How does a helical binder grip a surface where a short glycine, proline and phenylalanine loop lies among acidic and basic side chains? Nonpolar groups there can be covered, but any polar group taken out of water needs a new partner. That was the problem posed by this site on a RidA family protein from Gammaproteobacteria.

The target had this sequence: MSSNTKYLRGPFDWARNLEYSQAVKTQGLVFVSGQYGAGSEGEVVSDDFREQTIATFENLKKVLQASGSDFSKVVQMKCYILDGADYPIFKEVRRSFMPEGVSPASVVMCVPAFAFKGMKIEVEAVAEV

The starting design was a minibinder of 93 residues: SNLDEEIKEEVIKEIKEAMEMIQELIDEVEEKLSDGSISSKERDDLEALKAALEVYKELHQELLEKVQAGKGEPAHLKNRYENLMEGFEEFMQ

Every structure and binding outcome described here was predicted by computation, and none was measured. In each round, a script made a change to the incumbent, meaning the best design so far.

In the starting model, the binder's helix 2 laid V55, Y56 and L59 across a target patch formed by P11, F12, K62, Q65 and A66. Helix 3 supplied charges, with R80 pairing with the target's D13 and E41, and E86 and E90 with its R16.

The first round made E54Q in helix 2, and the ranking was essentially unchanged. Neither the glutamate nor the glutamine kept up any contact with the target, so the charge that was removed apparently had no partner to lose. The starting design remained the incumbent.

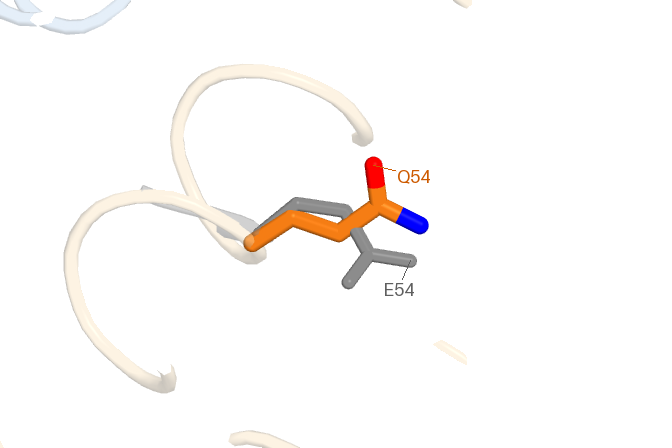
E54Q is shown with the old side chain in gray and the new one in orange; target residues, blue in the close-ups, are too distant to appear here. These views use one predicted model apiece and draw its polar contacts as dashes; the description keeps to bonds found in a majority of the models.

With L84F, in helix 3, the modelled interface deteriorated. The leucine had only grazed the target's P11 and D13, whereas the phenylalanine rested against D13. Elsewhere, binder R80 stopped packing against target E41, and binder E90 lost its hydrogen bond to the backbone of target G10. The larger ring may have made room for itself at its neighbours' expense.

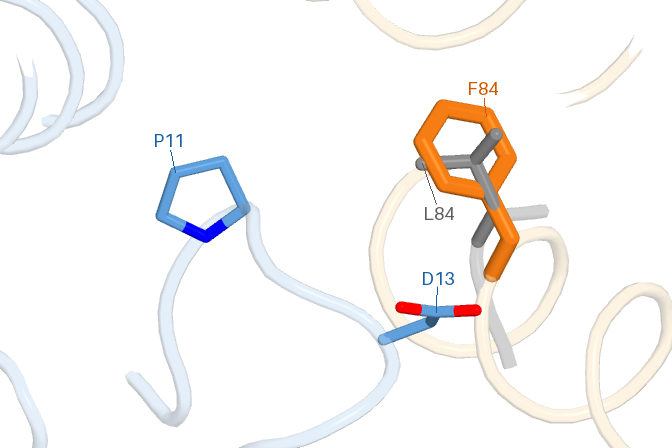
L84F is shown beside the target's P11 and D13.

Next came F91M, also in helix 3, and this design was predicted to bind better. The contacts did not explain why. Both side chains merely brushed target A66, while binder Y56 lost its packing with A66 and binder R80 its packing with target E41. A flexible methionine might have been easier to accommodate than a rigid ring, but that was conjecture. F91M was carried forward.

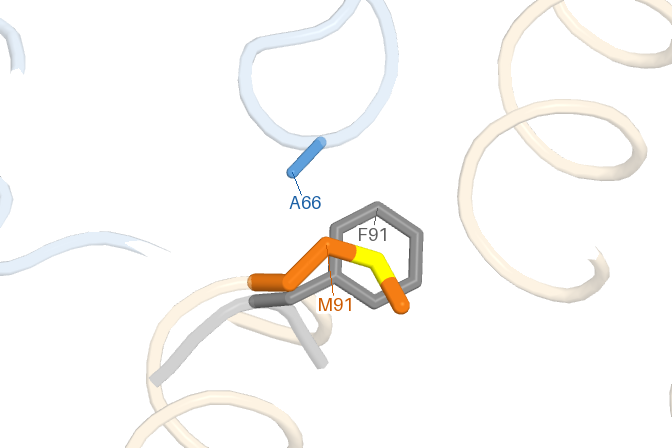
F91M is shown with the target's A66.

N83S, on the same helix, ranked about level with the new incumbent. The asparagine had lain against target D13 and R16, hydrogen bonding to the backbone of D13 and, through its own backbone, to R16. Serine kept only the packing with D13. Those other contacts therefore seemed dispensable, though with nothing gained, N83 stayed.

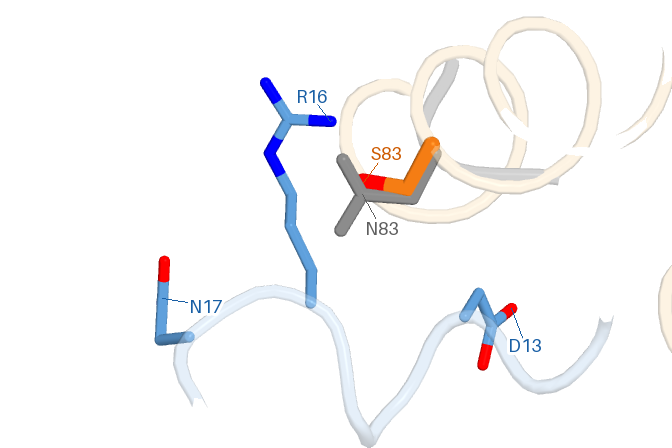
N83S appears among the target's D13, R16 and N17.

Back in helix 2, Y56R was expected to hurt badly. Like the tyrosine, the arginine lay against target P11, and it added a hydrogen bond to that residue's backbone. Binder E62 also gained a salt bridge to target K62, and binder L84 settled against target D13. A longer list of contacts thus went with a much poorer prediction. One plausible reading was that an aromatic face suited the proline ring, while a charged group paid too much for leaving water there.

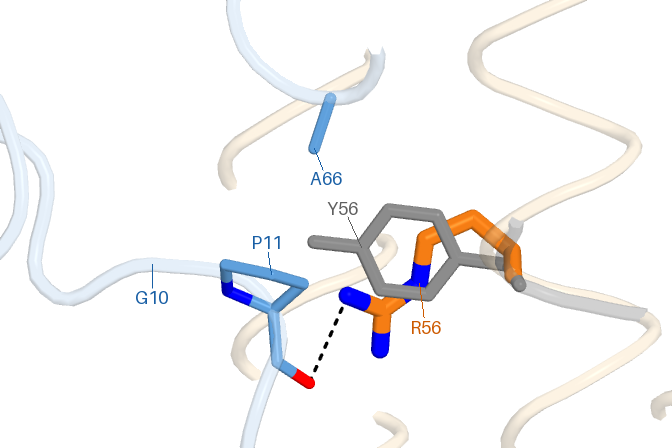
Y56R is drawn with the target's G10, P11 and A66.

The sixth round tried N83E in helix 3, which ranked far lower than the incumbent. The residue's backbone still hydrogen bonded to target R16, and a new bond reached target N17, but the packing with R16 and all contact with target D13 disappeared. Serine had given up much of this harmlessly while staying against D13. The likelier trouble, then, was a longer, negatively charged side chain placed beside that aspartate.

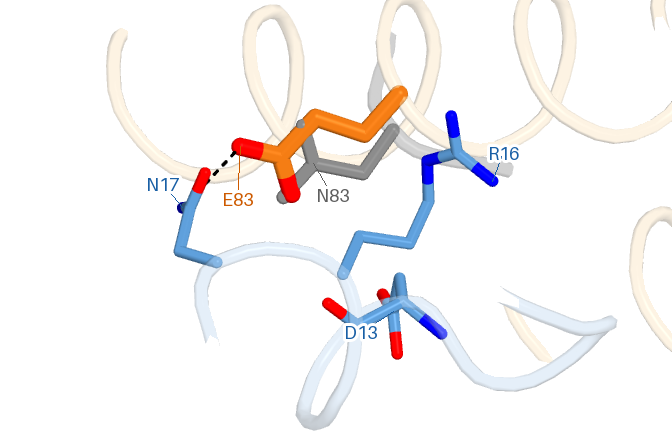
N83E is shown with the target's D13, R16 and N17.

Shortening an acid in helix 3, through E86D, made no appreciable difference to predicted binding. The glutamate had formed salt bridges with the target's R9 and R16, while aspartate, one methylene shorter, scarcely reached R16. These bridges apparently contributed little, as often happens when water competes well for both charges. The change was not kept.

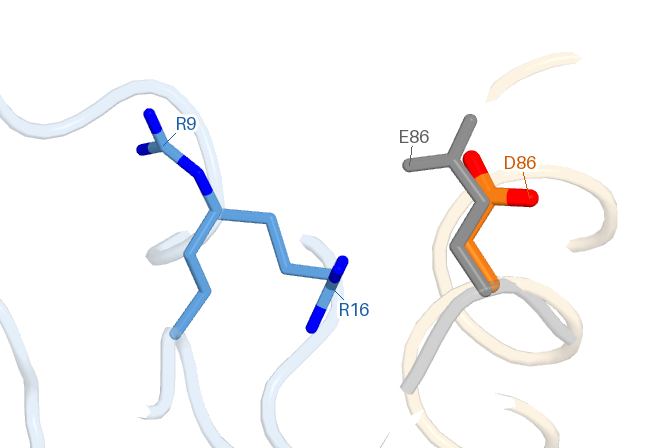
E86D appears alongside the target's R9 and R16.

A48K, in helix 2, was expected neither to help nor to hurt. Lysine sat against target G68 just as alanine had, although it brought its positive charge near target K73. Binder R80 also regained its packing with target E41. Perhaps the flexible lysine could keep its tip in water and so soften the repulsion.

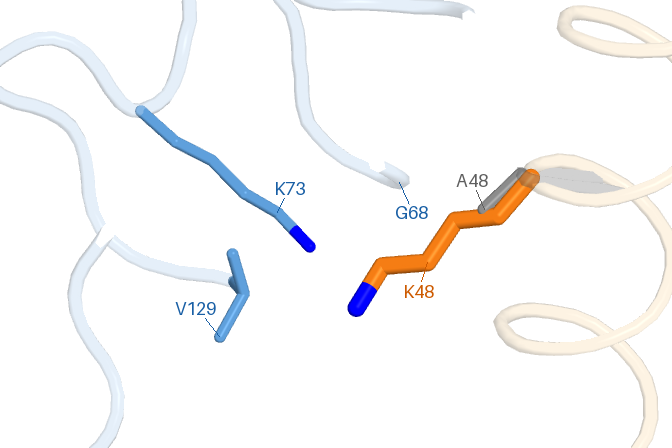
A48K is drawn with the target's G68, K73 and V129.

One helical turn along, A51Y left the ranking about where it was. Both residues leaned on target Q65, but with tyrosine present, binder V55 no longer did. The ring seemed to have traded one contact with that glutamine for another, and the incumbent kept its alanine.

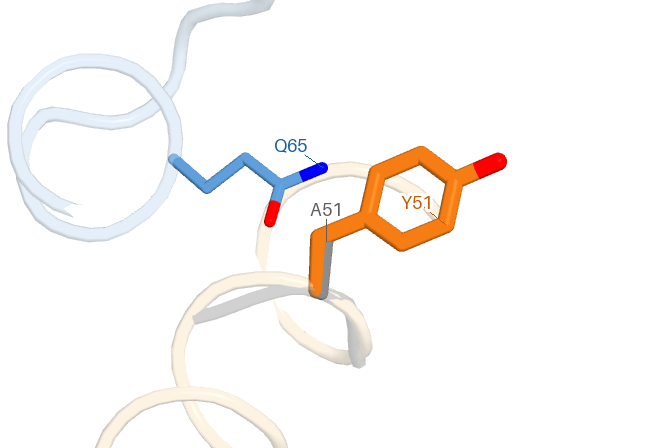
A51Y is shown next to the target's Q65.

In the tenth round, E58W in helix 2 produced a modelled interface about as good as the incumbent's. A salt bridge to target K62 gave way to packing against the same lysine, and binder R80 again closed up against target E41. Lysine offers a hydrocarbon stem as well as a charged tip, so covering it may have made up for the lost ion pair.

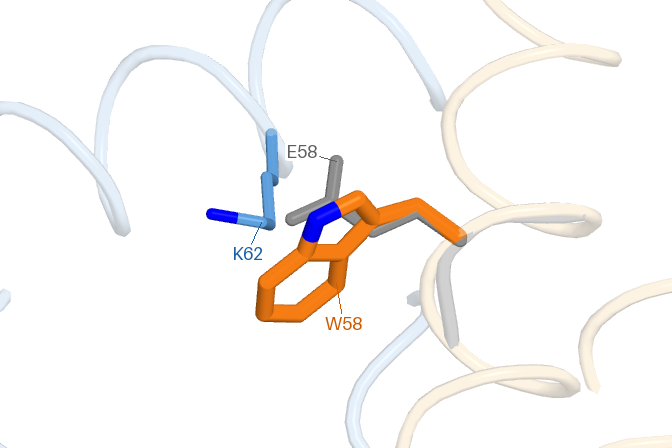
E58W is shown with the target's K62.

E58Y put a different ring at that position, and predicted binding held steady. Tyrosine also replaced the salt bridge with packing against target K62, while binder V55 lost contact with target Q65. Together, the two rounds suggested that an acid and an aromatic ring were comparable partners for this lysine. E58 remained.

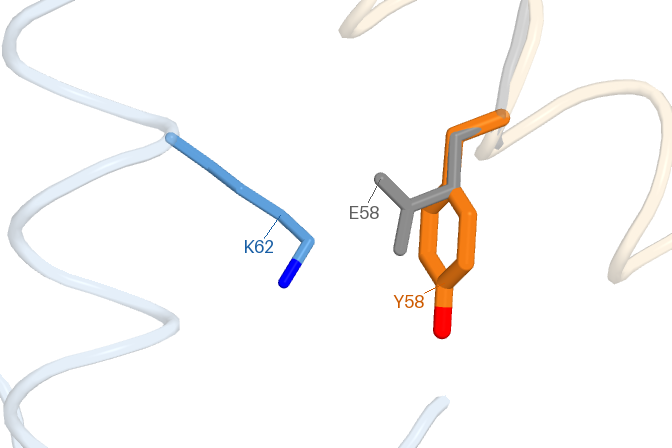
E58Y is drawn beside the target's K62.

Then came G87N in helix 3, and the modelled interface improved. Glycine, having no side chain, had hardly met target G10 and R16. Asparagine hydrogen bonded to the target backbone at G10, P11 and F12, and to R16 as well. Its short amide can both donate and accept hydrogen bonds, which probably suited the loop's exposed peptide groups.

The surroundings shifted too. Binder V55 gained packing with target P11, and target E41 acquired a hydrogen bond from binder H76 and packing from binder R80. Meanwhile binder E90 let go of target L8 and the backbone of R9 and G10, as though the asparagine had taken over the hold on the loop. G87N joined F91M in the incumbent.

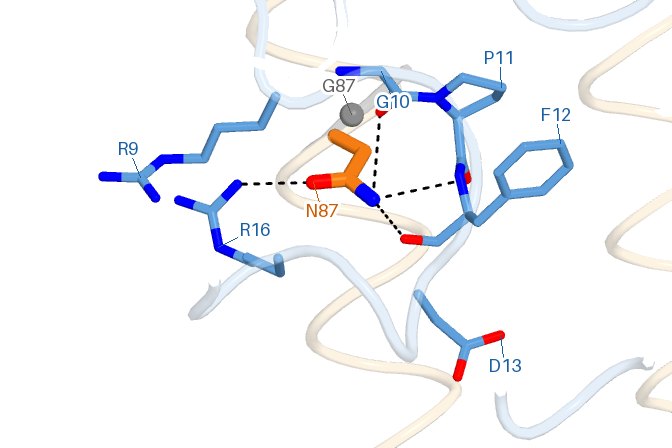
G87N is shown with the target's R9, G10, P11, F12, D13 and R16.

M92R, at the end of helix 3, ranked on a par with that design. Neither methionine nor arginine engaged the target in any lasting way, which was presumably why so large a shift in chemistry mattered so little.

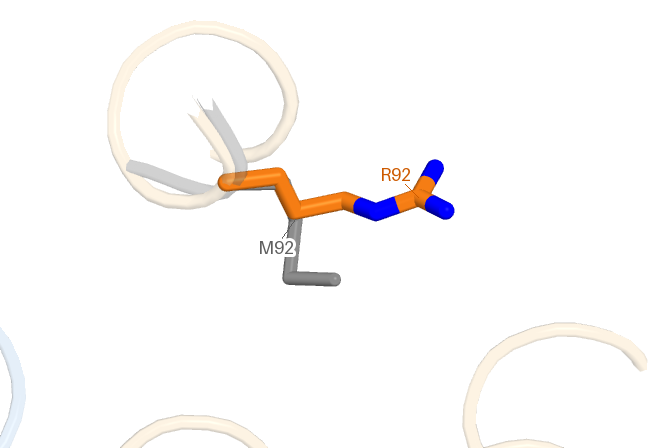
M92R is shown with no target residue near enough to draw.

For Q93R, at the binder's C-terminus just beyond the helix, the prediction was likewise little altered. Glutamine had no stable partner on the target, and arginine found none despite its longer reach. The incumbent stood.

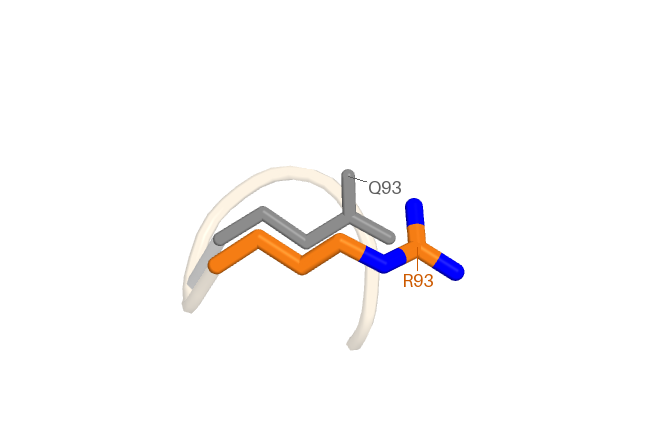
Q93R appears without target residues, none being within range.

E90R reversed a charge in helix 3 and was predicted to bind worse. The glutamate's salt bridge to target R16 vanished, and the arginine lay against target R9, bringing like charges together. Binder E86 gave up packing with R16 and formed a salt bridge with R9. Target E41 gained a salt bridge to binder K66 but lost its hydrogen bond to binder H76 and its packing with binder R80. The new pairs apparently could not offset a positive charge beside the target's arginines, and E90 was retained.

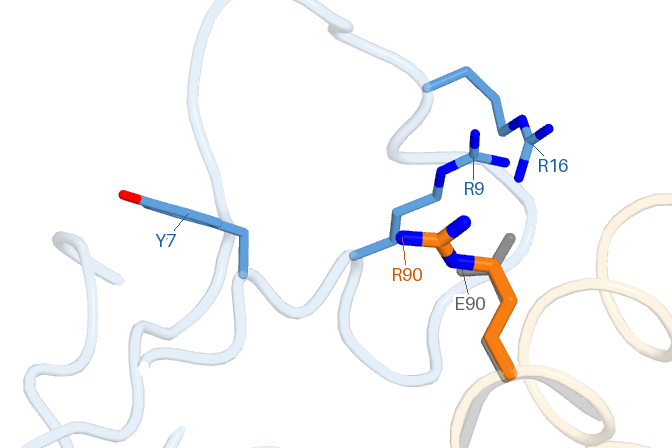
E90R is drawn with the target's Y7, R9 and R16.

With N87F, in helix 3, the modelled interface deteriorated sharply. Phenylalanine pressed against target G10, P11 and A66 but could make none of the asparagine's hydrogen bonds. On helix 2, binder V55 and Y56 came away from target P11, and binder L59 from target F12. New polar contacts, from binder E62, K66 and N83 to target K62, E41 and D13 respectively, did not compensate. The ring probably both deprived the loop's backbone of a partner and crowded the neighbouring packing.

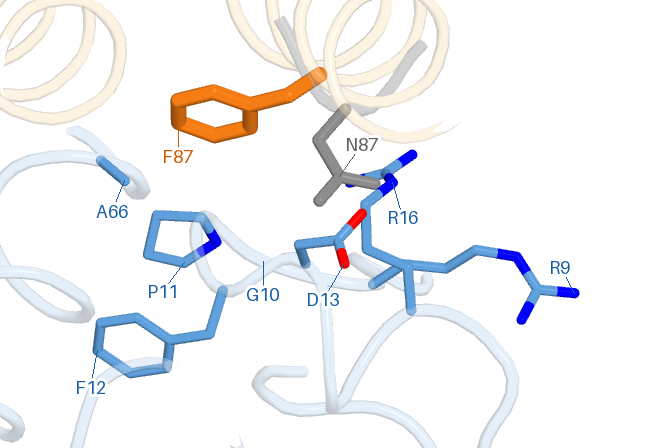
N87F is shown with the target's R9, G10, P11, F12, D13, R16 and A66.

The best design overall therefore carried F91M and G87N. It ranked higher than the start, and its interface was predicted with confidence.

Its sequence was: SNLDEEIKEEVIKEIKEAMEMIQELIDEVEEKLSDGSISSKERDDLEALKAALEVYKELHQELLEKVQAGKGEPAHLKNRYENLMENFEEMMQ

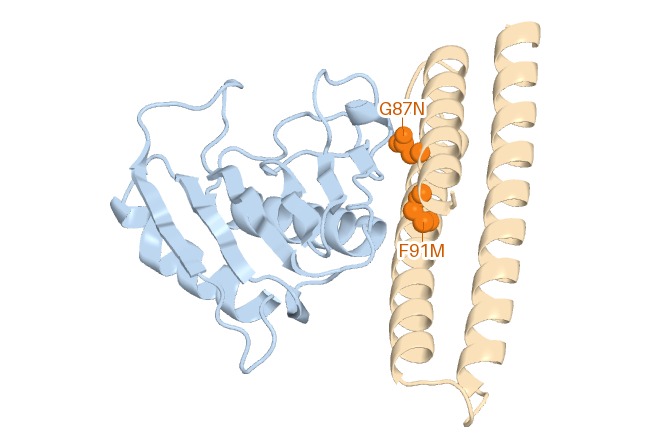
The whole final complex is shown with the target in pale blue, the binder in pale orange and the changed side chains, M91 and N87, as orange spheres.

What, then, did this target want? The predictions favored a binder that met the loop from G10 to F12 in two ways, with a compact amide at binder position 87 to hydrogen bond to its backbone, and with V55, Y56 and L59 to cover its proline and phenylalanine. Around that centre, they preferred an acid to arginine at binder position 90, facing target R16, and methionine to phenylalanine at 91, for reasons that stayed unclear. Binder K66, H76 and R80 held the target's D13, S40 and E41 region, although they, like V55 and L59, were never varied.

The models tolerated the changes tried at binder positions 48, 51, 58 and 86, serine at 83, and those away from the interface at 54, 92 and 93. They disfavored arginine in place of the aromatic ring at 56, an acid at 83 beside target D13, a positive charge at 90 beside target R9, and a bulky phenylalanine at 84 or, above all, at 87, where a small polar partner for the loop was predicted to serve best.